Editing a nanobody against an RlpA-like barrel domain

The target is an RlpA-like double-psi beta-barrel domain-containing protein from an unclassified Candidatus Omnitrophota bacterium. The site is a patch of beta strands and neighboring loops. Every structure and every effect on binding here is computed, and none is measured.

Target sequence: MHEKVDAIFTSEVVKYGAASWYSESDPHINRHTANGEIFDDTAWTCASWEYPFGTFLEVTNIATWESVVCRVNDRGPAKRLGRRIDLTKSAFRQIGDLRKGLIQVRVISLKK

Starting nanobody: QVQLVESGGGLVQAGGSLRLSCAASGSIFRIVNWGWYRQAPGKQREVVATSSLYGPPNYADSVKGRFTISRDNDKNTVDLQMNNLKPEDTADYYCRAVMIPSSTGAGPYWGQGTQVTVSS

Predicted structure:
């Protein structure tokens, strides 16, 4: 049996923090994200201040170690909220209970 | 389109070992996270082990030291080596793959499952 590892060999800064979700039904959500796309609650996208638009992030719930990948297309969450990242409803649902509102996550940028 | 197919399940005596495998086929670009999940009758599906491209694998407390997840990125496979099996490990086992989202799909992919029965 061939044992072969084809991994991304970059040393990335792992970031931890709170993740929340946002939805097009929220009256404070713009119809367009910060990069100009139409907001789409069903897409796996995310809002971050820390990564360029188009960056793919692996977002992992550290209580369960379940993950989702999102594409950065927006800015936020508001700095006063003390959160690291906001996910669309559909992305958050893959790793957390929408009713809890906040989960603790590990965030890793996926590089080419 | 991506399909995941599990194999390697079966009946085994307590204390025994099994190796599960999951192979992905179809339009695969890059699998970021593999997971093994299980569901016993009447219970919710639970995470057993996960493997990301970064960092060490993670395991449920109930299987630490007994189960080992491993992946082959060239073959797009993930395995679960299960040692010292106990009757409480009896369940349907499912693999899950998370990929970079594309314009044609963003959901995770799941296999159909493979049954593991551990007799006392």
């Amino acid at each position: 049996m061939h044992e072969k590892v084809d991994a991304i060999f970059t040393s990335e800064v792992v970031k931890y923090g709170a993740a929340s979700w946002y939805s097009e039904s929220d009256p404070h959500i713009n119809r367009h994200t910060a990069n100009g796309e139409i907001f789409d609650d069903t897409a796996w996208t995310c809002a971050s201040w820390e990564y360029p638009f188009g960056t793919f992030l692996e977002v992992t719930n550290i209580a369960t170690w379940e993950s989702v990948v999102c594409r950065v297309n927006d800015r936020g969450p508001a700095k006063r909220l003390g959160r690291r990242i906001d996910l669309t409803k559909s992305a958050f649902r893959q790793i957390g209970d929408l009713r809890k509102g906040l989960i603790q996550v590990r965030v890793i940028s996926l590089k080419k | 389109q991506v399909q995941l197919v599990e194999s390697g399940g079966g009946l085994v005596q307590a204390g025994g070992s099994l190796r599960l495998s999951c192979a992905a086929s179809g339009s695969i670009f890059r699998i970021v996270n593999w997971g093994w999940y299980r569901q016993a009758p009447g219970k919710q599906r639970e995470v057993v082990a996960t493997s990301s491209l970064y960092g060490p694998p993670n395991y449920a407390d109930s299987v630490k030291g007994r189960f080992t997840i491993s992946r082959d990125n060239d073959k797009n496979t993930v395995d679960l080596q299960m040692n010292n099996l106990k009757p409480e490990d009896t369940a349907d086992y499912y693999c899950r793959a998370v990929m970079i989202p594309s314009s044609t799909g963003a959901g995770p992919y799941w296999g159909q499952g493979t049954q593991v029965t551990v007799s006392s």

Numbering runs sequentially along each chain, without an antibody scheme. At the start, the binder's CDR1 and CDR2 meet target Glu58, Trp65, Ser67, Ile108 and Leu110, while CDR3 lies over target Trp44, Phe56 and Val69. Every edit is made in the binder, on the running best, which begins as the starting nanobody.

The predicted effect of Asn33Arg is a large reduction in binding. In CDR1, Asn33 hydrogen-bonds to target Glu58 and Ser67; with arginine, no reliable bound arrangement emerges. A long cation probably fits poorly where a short amide reaches both partners, even beside an acid.

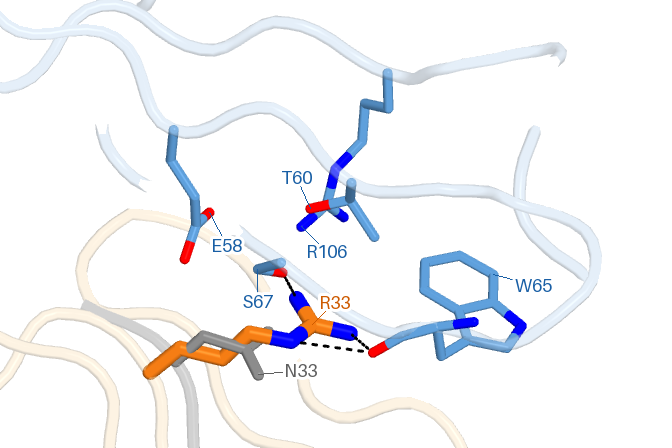
Asn33Arg near target Glu58, Ser67 and Arg106, with the old side chain gray, the new one orange and target residues blue. Here and below, any dashes link polar atoms that lie close in one sampled model; only those that persist from model to model count as bonds in the text.

If you make Val32Trp and Leu53Ile together, predicted binding goes down sharply. Val32 in CDR1 nestles against target Glu58, Val69 and Leu110, whereas Leu53 in CDR2 only grazes target Asp6. The mutant cannot be placed with confidence. Crowding by tryptophan is plausible, but the edits are not separated.

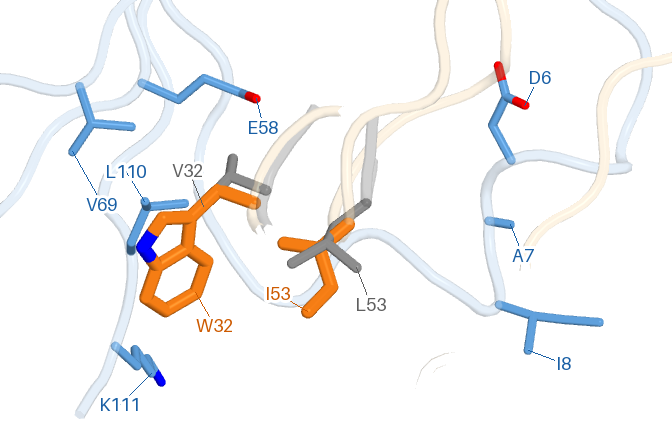
Val32Trp and Leu53Ile near target Asp6, Glu58, Val69 and Leu110.

Note on Ser52Arg, Arg96Thr and Ile100Phe: modelled binding falls steeply. Ser52 in CDR2 hydrogen-bonds to target Glu58. In CDR3, Arg96 bonds to the backbone of target Ser67, and Ile100 rests on target Phe56. All are disturbed at once, and no dependable complex remains to show which matters most.

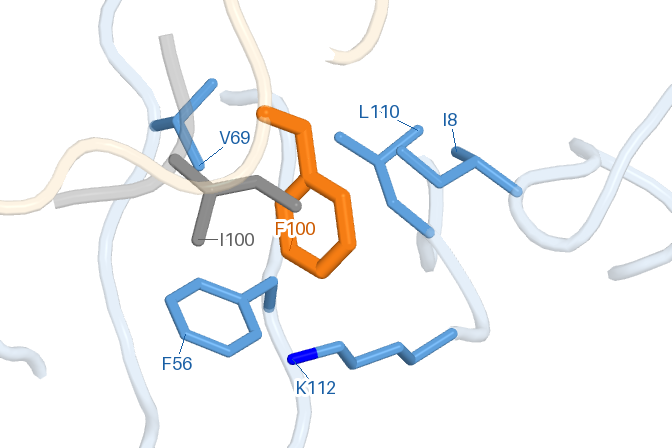
Ile100Phe near target Phe56, Val69 and Leu110.

If Ser52Tyr and Asn58Val are engineered into CDR2, the target is expected to find the binder a much looser partner. Tyr52 trades the hydrogen bond to target Glu58 for one to the backbone of target Trp65, while Val58 touches Trp65 as asparagine does. The binder shifts, and its Tyr54 leaves target Ile108. The ring may be too large for the serine's place.

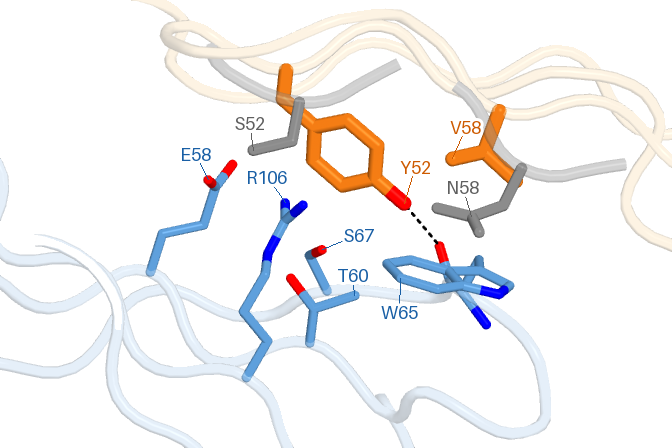
Ser52Tyr and Asn58Val near target Glu58, Thr60 and Trp65.

It seems that Ile100Met is inconsequential for predicted binding. Methionine keeps the contact with target Phe56 and also reaches target Leu110, suggesting that either aliphatic side chain suits this nonpolar surface. The running best keeps Ile100.

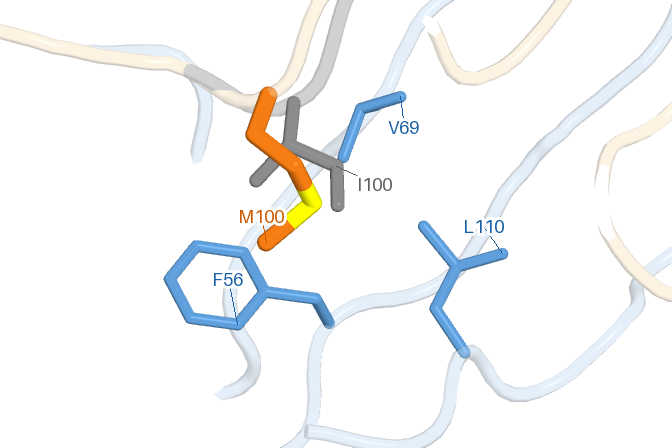
Ile100Met near target Phe56, Val69 and Leu110.

The computed effect of Ala106Ile, Gly107Leu and Pro108Val in CDR3 is about neutral. Ile106 spreads over target Trp44, Phe56, Val69 and Cys70, where alanine only brushes Trp44. Leu107 finds no lasting partner, and Val108 keeps proline's contact with Trp44 but loses target Gln94. The binder moves, pulling its Val32 off target Glu58 and Val69, so gains and losses may cancel. None of these edits is kept.

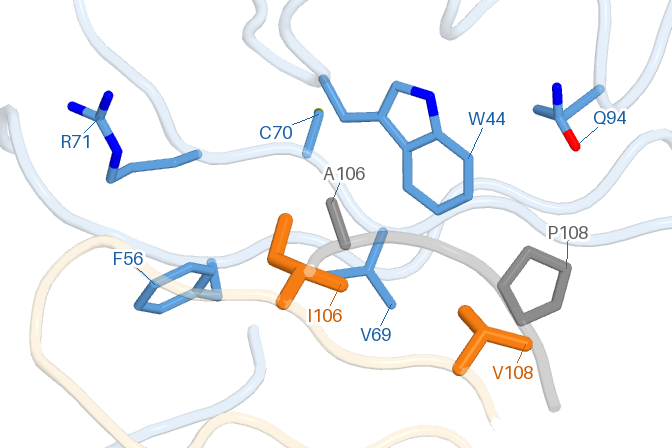
Ala106Ile and Pro108Val near target Trp44, Phe56, Val69 and Gln94.

If you make Arg30Thr and Ser52Gly, predicted binding goes down. Arg30 in CDR1 skims target Ile8, Lys111 and Lys112, and threonine holds none of them. Glycine lacks the hydroxyl that bonds to target Glu58. That looks the likelier cost, although neither edit is tested alone.

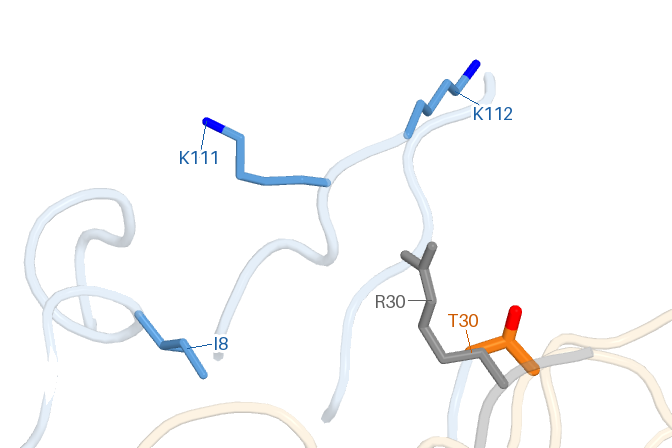
Arg30Thr near target Ile8, Lys111 and Lys112.

Note on Pro108Lys: modelled binding goes up. Proline leans on target Trp44 and Gln94, while lysine hydrogen-bonds to the Gln94 backbone. Elsewhere, contacts lapse, including the bond from binder Arg96 to target Ser67, so the contacts only partly explain the gain. Removing a rigid proline may let CDR3 settle differently. This mutant becomes the running best.

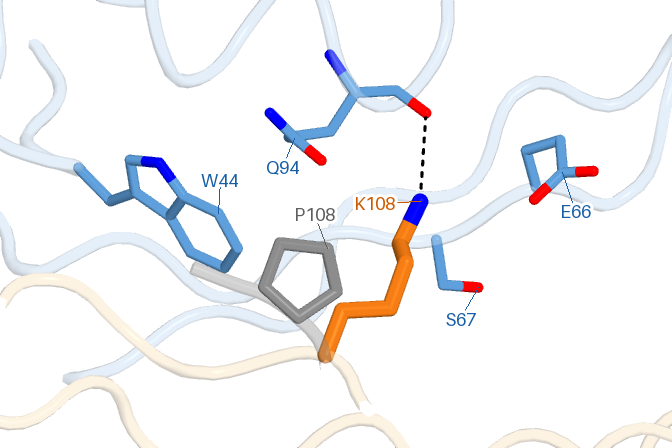
Pro108Lys near target Trp44, Glu66 and Gln94.

If Val32Trp, Pro56Glu and Asn58Met are engineered in, the binder is predicted to be a far looser partner. Trp32 still meets target Val69 and Leu110 but loses target Glu58. In CDR2, Glu56 just reaches target Arg106, where proline has no stable contact, and Met58 stays on target Trp65. Both mutants carrying Trp32 fare badly, which casts suspicion on its bulk without isolating it.

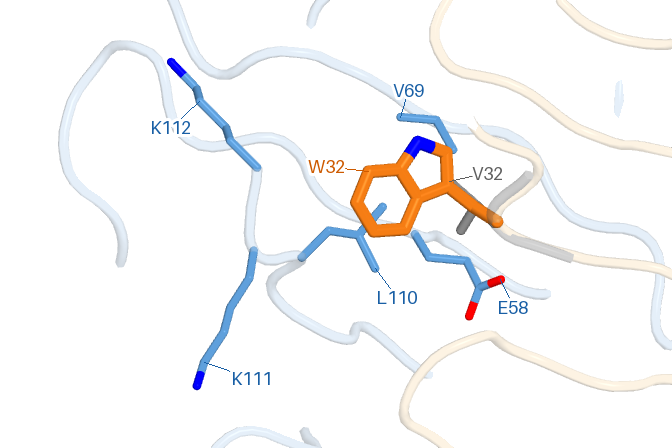
Val32Trp near target Glu58, Val69 and Leu110.

It seems that Tyr54Gln with Gly107Ile is strongly unfavorable to predicted binding. Tyr54 in CDR2 covers target Thr10, Ile108 and Leu110; glutamine keeps Ile108 and reaches target Lys111, but gives up the others. Ile107 presses against target Trp44, which glycine hardly meets, and framework Tyr37 loses target Glu66. A polar amide is probably a poor cover for this hydrophobic patch, though Ile107 may share the cost.

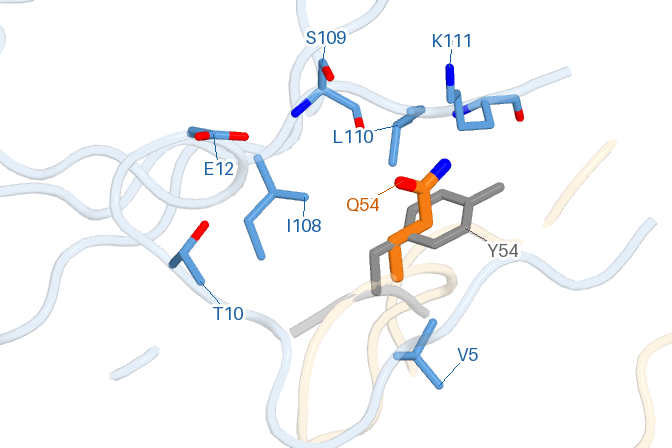
Tyr54Gln near target Thr10, Ile108, Leu110 and Lys111.

The effect of Gly105Glu on computed binding is neutral. Neither residue makes a lasting target contact from this CDR3 position, so the new charge presumably faces solvent. Gly105 stays.

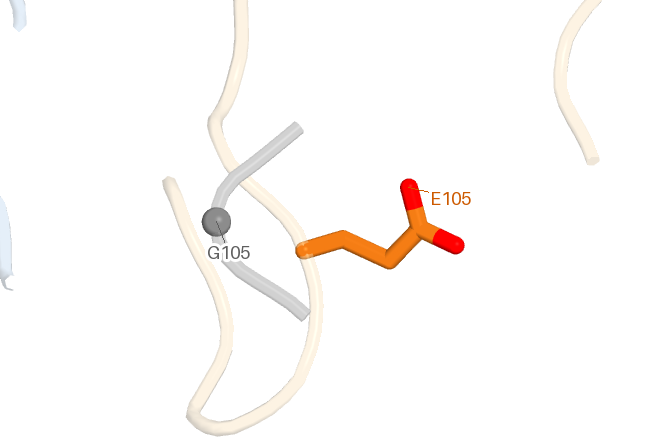
Gly105Glu, with no target residue close enough to be drawn.

If you make Arg30Asp and Gly107Phe, binding is expected to drop. In the running best, Arg30 hydrogen-bonds to the backbone of target Lys111. Aspartate makes no steady contact, despite the lysines nearby. Phe107 gains target Trp44 while binder Pro101 loses it, so the ring may merely replace an existing contact.

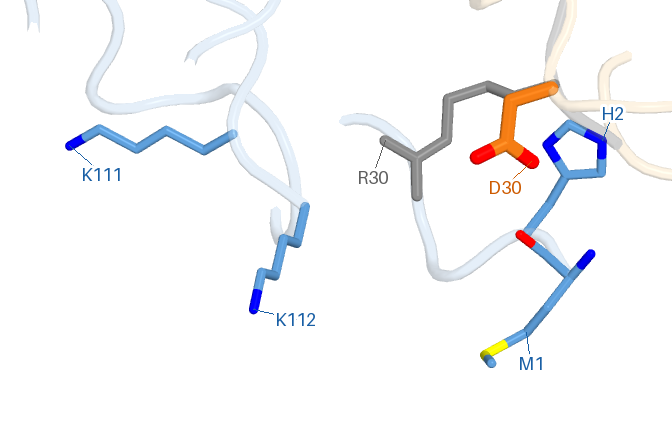
Arg30Asp near target Lys111 and Lys112.

Note on Tyr54Leu and Asn58Tyr: predicted binding goes up. Leu54 keeps target Leu110 and exchanges Thr10 and Ile108 for target Phe9. Tyr58 offers target Trp65 an aromatic ring in place of an amide. Binder Tyr37 also gains a hydrogen bond to the Trp65 backbone, and binder Lys108 a salt bridge to target Glu66. Both edits plausibly suit their nonpolar neighbors, and they enter the running best together, sharing the credit.

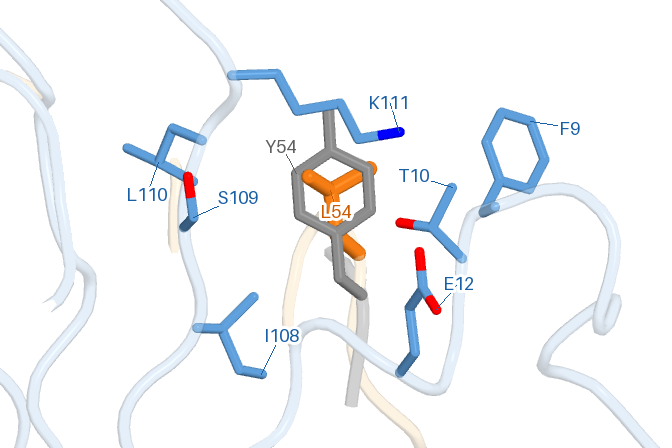
Tyr54Leu near target Phe9, Thr10, Ile108 and Leu110.

If Asn33Lys, Tyr58Met and Val98Tyr are engineered in, the target is predicted to find the binder a much looser partner. Lys33 bonds to target Ser67 and the Trp65 backbone, but loses the hydrogen bond to target Glu58 and brings positive charge near target Arg106. Met58 remains on Trp65. In CDR3, Tyr98 keeps Ser67 and swaps target Val68 for a bond to target Glu66. The binder shifts, and its Leu54 leaves target Leu110. Charge repulsion could contribute, consistent with the earlier result for Arg33.

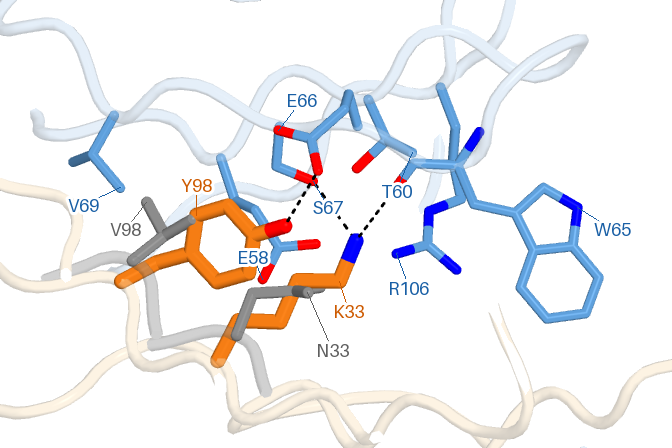
Asn33Lys and Val98Tyr near target Glu58, Glu66, Ser67 and Arg106.

It seems that Gly55Ala, Pro101Leu and Lys108Gly together are favorable to modelled binding. Ala55 in CDR2 lightly touches target Arg106 and Ile108, adding little to glycine's reach. Leu101 gives up proline's contacts with target Trp44 and Val69, and Gly108 sheds lysine's salt bridge and hydrogen bond. These local losses do not explain the gain, but the binder also repositions: its Leu54 gains target Ile108, its Arg96 bonds to target Gln94, and its Val98 reaches target Trp44. A more pliable CDR3 may permit that fit. All three edits are carried forward.

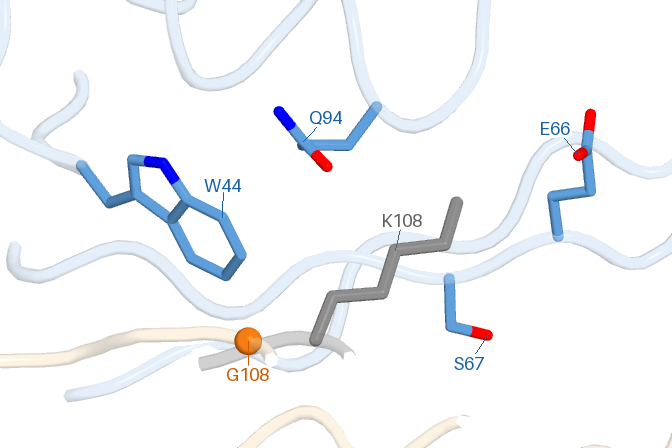
Lys108Gly near target Trp44, Glu66 and Gln94.

The predicted effect of Leu54Gly, Tyr58Asn and Met99Asp is a large reduction in binding. Glycine all but abandons leucine's hold on target Phe9, Ile108 and Leu110. Asn58 still meets target Trp65, with less surface to offer, and Asp99 in CDR3 loses methionine's faint touch on target Val69. As the binder shifts, its Arg96 and Val98 lose target Gln94 and Trp44, respectively. Stripping away hydrophobic surface is a likely cause.

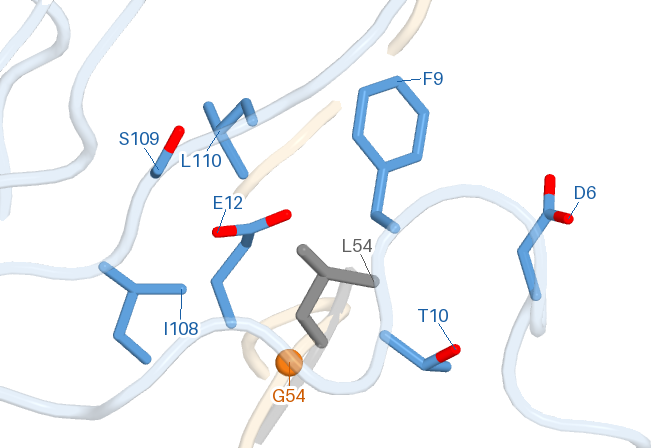
Leu54Gly near target Phe9, Ile108 and Leu110.

The best design overall differs from the start by Tyr54Leu, Gly55Ala, Asn58Tyr, Pro101Leu and Pro108Gly. It is predicted to bind far better, with a confidently modelled interface.

Final sequence: QVQLVESGGGLVQAGGSLRLSCAASGSIFRIVNWGWYRQAPGKQREVVATSSLLAPPYYADSVKGRFTISRDNDKNTVDLQMNNLKPEDTADYYCRAVMILSSTGAGGYWGQGTQVTVSS

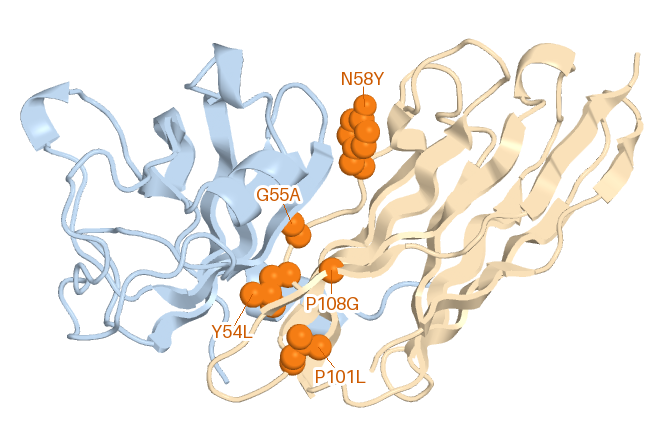
The final complex, with the target pale blue, the binder pale orange and side chains that differ from the start as orange spheres.

For this target, the predictions favor a compact polar center surrounded by hydrophobic contacts. At the center, binder Asn33 and Ser52 hydrogen-bond to target Glu58, with Asn33 also holding target Ser67, and binder Val32 fits against target Val69 and Leu110. CDR2 does best with leucine at 54 over target Phe9, Ile108 and Leu110, paired with tyrosine at 58 against target Trp65. Framework Tyr37 rests against target Glu66.

In CDR3, the favored arrangement has binder Val98, Ile100 and Ala106 covering target Trp44, Phe56 and Val69, with methionine tolerated at 100. Binder Arg96 bonds to target Gln94, and the backbone of binder Thr104 to target Arg71. Position 108 improves on proline with lysine, and holds glycine in the best combination.

The predictions argue most directly against a long cation at binder position 33. With less certainty, because these edits come in groups, they disfavor tryptophan at 32, replacing Arg30 or Ser52, and glutamine or glycine at 54. Bulk at 107 or charge at 105 brings no predicted benefit.